Q: The target is the translocation protein TolB, or a portion of it: MPLEGSSQQLPAPPAGVQQRRLTHSRGVALQPRHWLRAAPDGSQIAFLMADAAEVIQLWTVSPNGGEPRQITRLSHSIQSAFSWHPDGQAIAFICDNSVMRCDVESGACQRLTRRTEEAPSGDAVVWSPDGTQIAYMREVNGWRQLFTVAAVTA

The starting design is a 72-residue minibinder: HKKKRVWVFIQIKPKENPKGEFDAMYLSEFPASDDPEENEARSQEVVSVAQAGLPEDYEIIGFAQTVVVVED

The predicted pose of the binder on its target:
């Protein structure tokens, strides 16, 4: 079970703004400004949260709030920001020093790059617009370099 | 029937909690304007009001803004 969040309420918003609490659980923000992301169609919101074994997993919650649904059941904590596939059916991230993709409906994850001694950069994991490639970064000789990997596997 | 909304996500934590952990996540939303500068300014107002009204032992550790198309 995820850790319980606080009971603290956000102050009333400005006029004309609707506001609601999405979660009652604690979450994890691994990178500034990339702590959660809405699916392309606005149907759900993905975020990171530790499971009962303290492994950081990917979860979703309705934009109307409610109980989060655990998506991933990985053996290692997710190490990065993440991004939605353009069709809303997959999410890409770094885990176990590898680029991975996860099917949102089933929770099935696939390793797309070889595991390396050092993790790819945790702040840039982005799908190509047509959803066929994932861009990521590694430090090579002190400089960040851009890499891509094919996102489609059987 | 579809409409455009600005979604502002706000995450808060007690100041005493570790930097990478938040205790609550909120969604504030309002109708999107055709002018992106208006959407950004109104999003900044939403965050400023939330920041100004939080108890002293709490802080906003993150916020994000996006424009979404949602069903009516």
């Amino acid at each position: 079970m995820p850790l319980e969040g606080s009971s603290q309420q956000l102050p009333a918003p400005p006029a004309g703004v609707q506001q609601r609490r999405l979660t009652h659980s604690r979450g994890v923000a691994l990178q500034p400004r990339h702590w959660l992301r809405a699916a392309p169609d606005g149907s759900q919101i993905a975020f990171l949260m530790a499971d009962a074994a303290e492994v950081i997993q990917l979860w979703t919650v309705s934009p109307n709030g409610g109980e989060p649904r655990q998506i991933t059941r990985l053996s290692h904590s997710i190490q990065s920001a993440f991004s939605w596939h353009p069709d809303g059916q997959a999410i890409a991230f770094i885990c176990d020093n590898s680029v991975m993709r996860c099917d949102v409906e089933s929770g099935a994850c696939q390793r797309l790059t070889r595991r390396t001694e050092e993790a790819p950069s945790g702040d840039a994991v982005v799908w190509s617009p047509d959803g066929t490639q994932i861009a990521y970064m590694r430090e090579v000789n002190g400089w960040r370099q851009l890499f891509t990997v094919a996102a489609v596997t059987a | 029937h579809k409409k455009k909304r600005v979604w502002v996500f706000i995450q808060i934590k007690p100041k005493e909690n570790p930097k990478g952990e938040f205790d609550a996540m909120y969604l504030s939303e309002f109708p999107a304007s055709d002018d992106p500068e208006e959407n950004e300014a109104r999003s900044q107002e939403v965050v400023s009001v939330a920041q100004a009204g939080l108890p002293e032992d709490y802080e906003i550790i993150g916020f994000a803004q996006t424009v979404v198309v949602v069903e009516d």

Where do they meet?

A: The binder's second strand pairs with the target's backbone from Gln18 to Leu22. Its first strand covers the target's Leu36, Ala38 and Ile45, and its helix rests on the target's Pro14 and Val17. All structures and outcomes here are computed, not measured.

Q: The first step makes the mutations L27F and Y58F. Is this variant worse at binding than the start?

A: Yes, it is predicted to be worse. On the second strand, Phe27 adds contact with the target's Arg20 and Ile45, but on the third, Phe58 lacks the hydroxyl that bonded to the target's Ser6. The binder's Glu29 also loses its salt bridge to Arg20. Either mutation could be responsible.

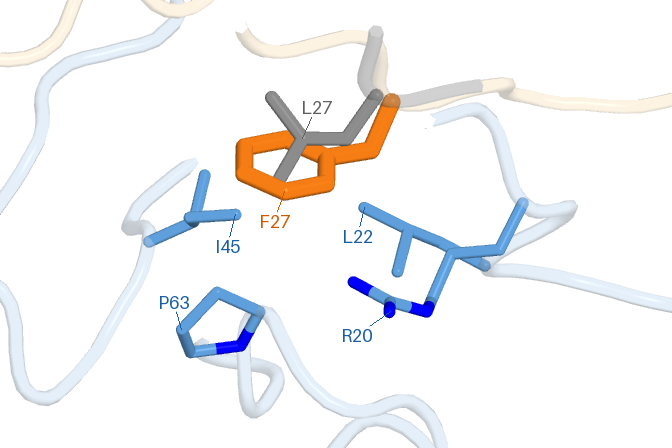
L27F beside the target's Arg20, Leu22, Ile45 and Pro63, with the old side chain gray, the new one orange and target residues blue. Only one of the repeated predictions is pictured each time, with dashes for its possible hydrogen bonds; only those that persist from model to model count as bonds in the text.

Q: With G62M and V69L, does it bind less or more avidly?

A: About equally, by prediction. On the third strand, Met62 reaches the target's Trp35 and Leu36, while Leu69 only grazes the target. The added contact brings no evident gain, so the start remains the working design.

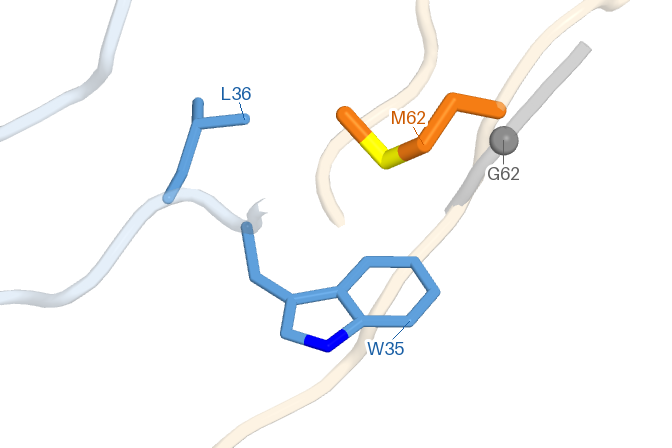
G62M with the target's Trp35 and Leu36.

Q: Are F22L and Y26E likely to hurt the interaction?

A: Yes, a large loss is predicted. The binder's Tyr26 lay across the target's Gln9, Leu10, Arg20 and Arg21. Glu26 forms a salt bridge with Arg21 but covers less. In the binder's loop, Leu22 gives up the phenylalanine's contacts with the target's Val28 and Phe47. The new charge pair apparently cannot replace the two rings.

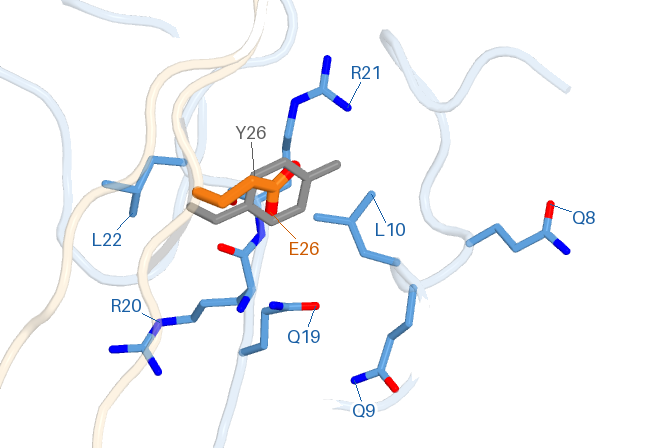
Y26E with target residues including Gln8, Leu10, Arg20 and Arg21.

Q: What's the verdict on E21D with A24V?

A: Neutral, with modelled binding about unchanged. The binder's loop residue 21 still only skims the target, and Val24 meets the target's Arg21 as alanine did. Nearby contacts are both gained and lost.

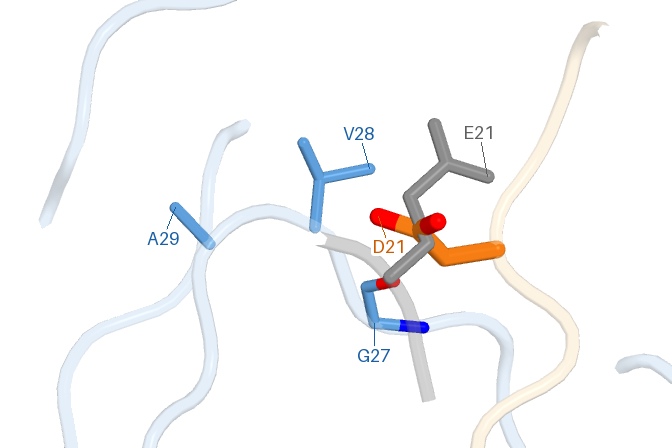
E21D near the target's Gly27, Val28 and Ala29, with the old binder laid onto the new pose.

Q: Is the variant with W7Y and V69T worse at binding the target?

A: No, it is predicted to be better, and becomes the working design. On the first strand, Tyr7 keeps tryptophan's contacts with the target's Ala38, Gly42 and Ile45, and adds a hydrogen bond to Gly42's backbone. The binder's Thr69 gains a backbone bond with the target's Pro40. Both may help secure this target loop.

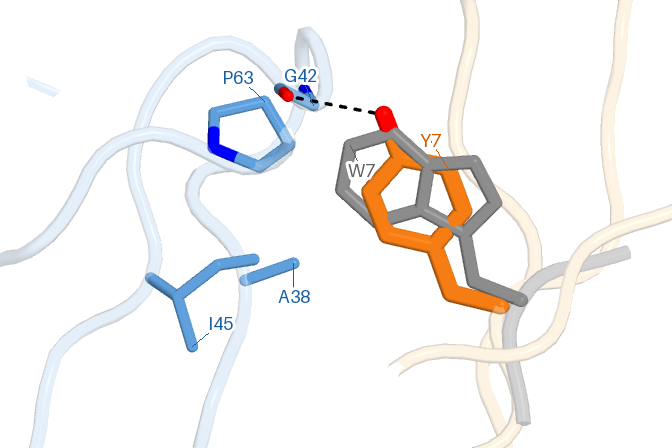
W7Y with the target's Ala38, Gly42, Ile45 and Pro63.

Q: Claim: adding E21P and Y58D leaves binding about equal. True or false?

A: False; predicted binding is worse. The binder's short Asp58 loses tyrosine's bond to the target's Ser6 and hardly reaches Gln8. The binder's residue 21 had little contact to lose, though proline could constrain its loop.

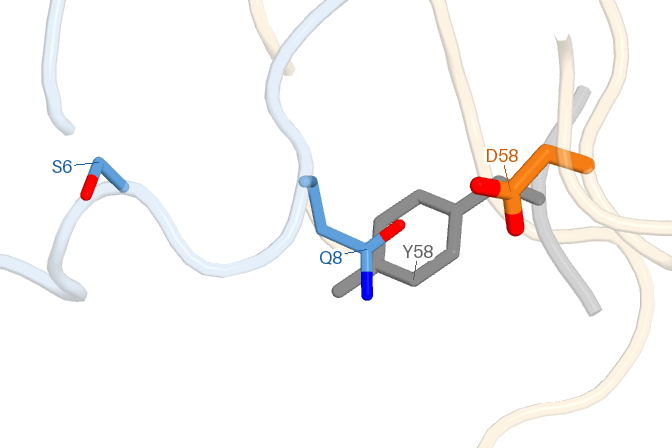
Y58D with the target's Ser6 and Gln8.

Q: Do I10Y and Y26L make it worse than the working design?

A: Yes, far worse in the prediction. The binder's Tyr10 trades contact with the target's Leu10 for a hydrogen bond to Gln19. Its Leu26 keeps the target's Leu10 and Arg21 but loses Gln9, Arg20 and the bond to Gln8's backbone. Hydrophobicity alone may not substitute for tyrosine's breadth and hydroxyl.

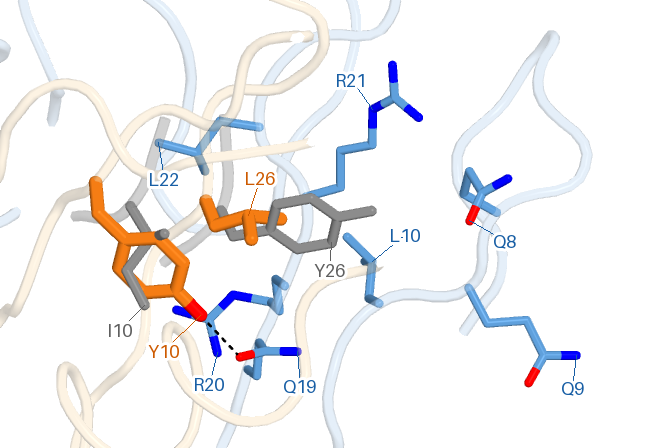
Y26L and I10Y with target residues including Gln8, Leu10, Gln19 and Arg20.

Q: Is binding less or more avid with L27A and Y58E?

A: Much less avid, as modelled. The binder's Ala27 retains its backbone pairing but no longer reaches the target's Pro63, and Glu58 makes no lasting contact. The binder's Tyr7 also loses hold of the target's Ala38 and Gly42, suggesting that the disturbance spreads.

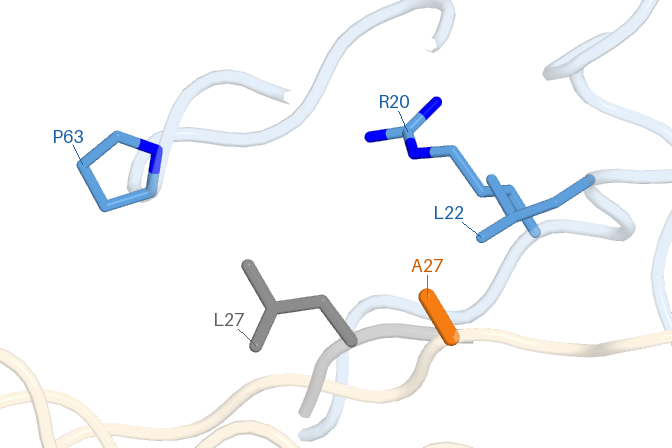
L27A with the target's Arg20, Leu22 and Pro63.

Q: Would L27Y with V46Y hurt?

A: Yes, predicted binding is far worse. The binder's Leu27 sat against the target's Leu22 and Pro63, and its helix residue Val46 against Pro14 and Val17. The variant has no reliable placement on the target, so crowding by the rings is only a guess.

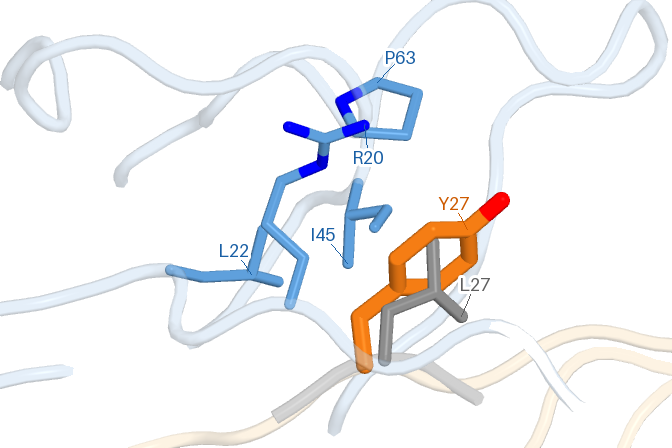
L27Y with the target's Arg20, Leu22, Ile45 and Pro63.

Q: And the verdict on R42K with I61F?

A: Neutral, by prediction. In the binder's helix, Lys42 bonds to the backbone of the target's Ala15 just as arginine did. The binder's residue 61 loses only a faint touch on the target's Trp35.

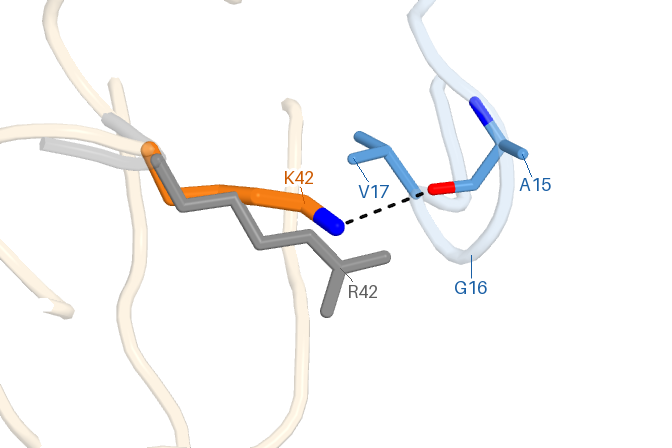
R42K with the target's Ala15, Gly16 and Val17.

Q: Is the variant with N17D and V70T any worse?

A: No, computed binding is comparable. The binder's loop residue 17 has no persistent contact in either form, and Thr70, like valine, just brushes the target's Asp41.

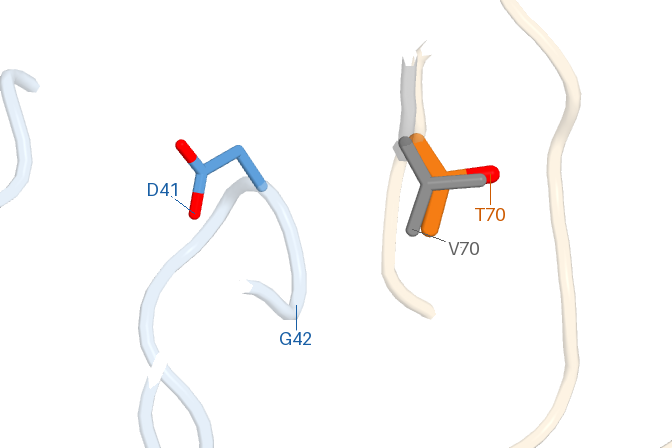
V70T with the target's Asp41 and Gly42.

Q: Claim: A24I with M25P binds about as well as the working design. True or false?

A: False; it is predicted to bind better, and both mutations carry forward. On the second strand, Ile24 stays against the target's Arg21. Pro25 keeps the backbone bond with the target's Leu22, which its carbonyl can accept, and exchanges contact with Phe47 for Leu30. The binder's Ile12, Tyr26 and Tyr58 make new contacts with the target's Gln9. Proline may steady the strand's entrance, but neither mutation is tested alone.

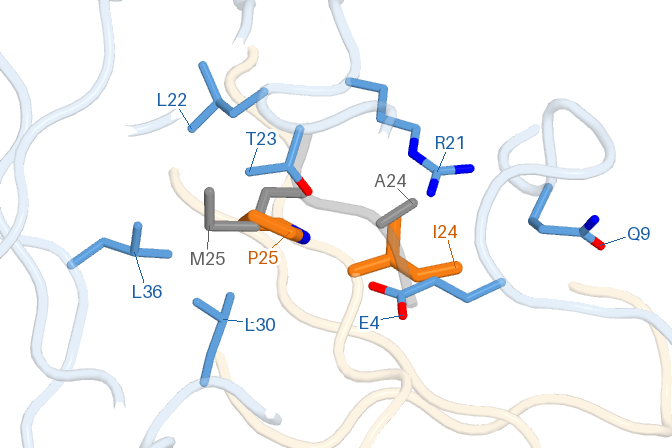
M25P and A24I with target residues including Gln9, Arg21, Leu22 and Leu30.

Q: Do V49Y and L54M make binding less or more avid?

A: Neither; predicted binding is similar. From the binder's helix, Tyr49 touches the target's Pro13 as well as Pro14, while loop residue Met54 remains peripheral. The binder's Ile12 loses the target's Leu10, perhaps offsetting any gain.

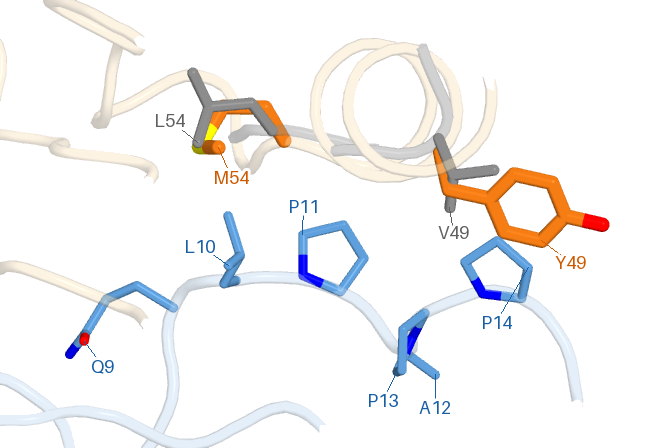
V49Y and L54M with the target's stretch from Gln9 to Pro14.

Q: Are F22L and D23E likely to hurt?

A: No, the predicted interaction stays about the same. In the binder's loop, Leu22 lets go of the target's Arg26, while Glu23 adds bonds to the backbone of the target's Val28 and Leu30. These changes may balance.

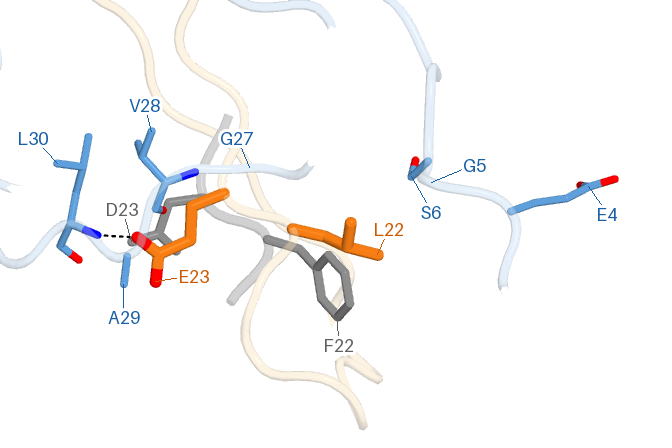
D23E and F22L with target residues including Gly27, Val28, Ala29 and Leu30.

Q: What's the verdict on F22Y with L27F?

A: Strongly unfavourable, with much weaker predicted binding. The binder's Tyr22 keeps contact with the target's Arg26. Phe27 again reaches the target's Arg20 and Ile45, but the binder's Ile10, Ile12 and Tyr26 each lose contact nearby. The larger ring may displace its neighbours.

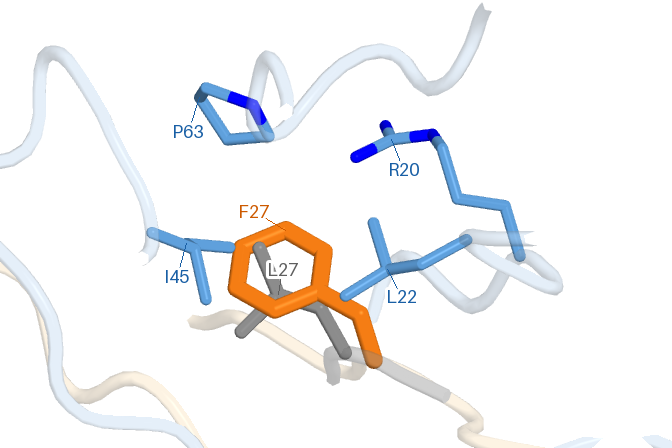
L27F with the target's Arg20, Leu22, Ile45 and Pro63.

Q: Is the variant with F22L and S28E worse at binding?

A: Yes, it is predicted to be worse. The binder's Leu22 shifts from the target's Arg26 to Gly27, Val28 and Ala29. On the second strand, Glu28 keeps serine's bond to the target's Gln19, but the binder's Tyr26 loses Arg20. F22L was tolerated alongside D23E, which casts suspicion on Glu28 without settling it.

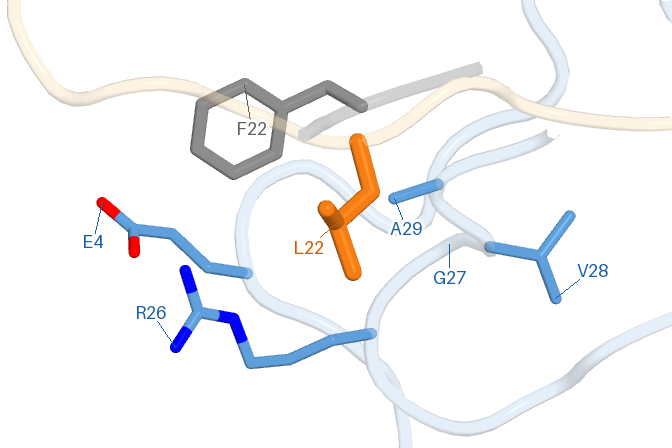
F22L with target residues including Arg26, Gly27, Val28 and Ala29.

Q: Which design is best overall?

A: The one carrying W7Y, A24I, M25P and V69T, predicted to bind better than the start and with a confidently modelled interface: HKKKRVYVFIQIKPKENPKGEFDIPYLSEFPASDDPEENEARSQEVVSVAQAGLPEDYEIIGFAQTVVTVED

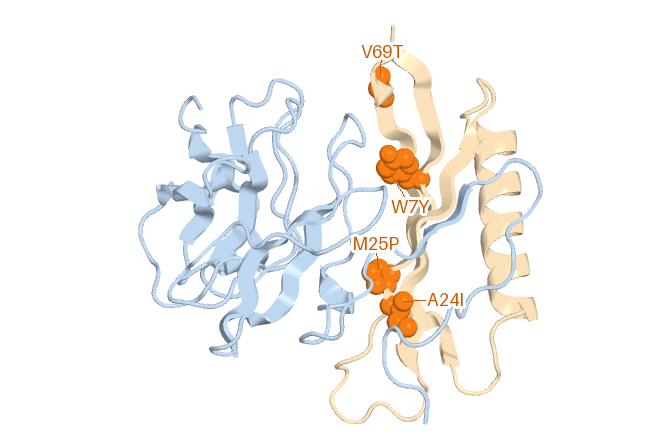
The final complex, with the target pale blue, the binder pale orange and side chains that differ from the start as orange spheres.

Q: What does this target want from a binder?

A: The predictions favor a strand paired with the target's Gln18 to Leu22, carrying Ile24, Pro25, a broad Tyr26, a medium-sized Leu27 and a small polar Ser28. Beside it, the binder's hydrophobic Phe9 covers the target's Leu22, Leu36 and Ile45, and its Ile10 and Ile12 meet Leu10. The binder's Tyr7 and Thr69 bond to the backbone of the target's Pro40 to Gly42 loop, while its Val46 and Val49 rest on Pro14.

The predictions argue against replacing the binder's Tyr26 or Tyr58, or putting an aromatic ring or alanine at its position 27. All such variants fare worse, though each carries another mutation. Extra contact at the margins, as at binder positions 49 and 62, brings no predicted gain.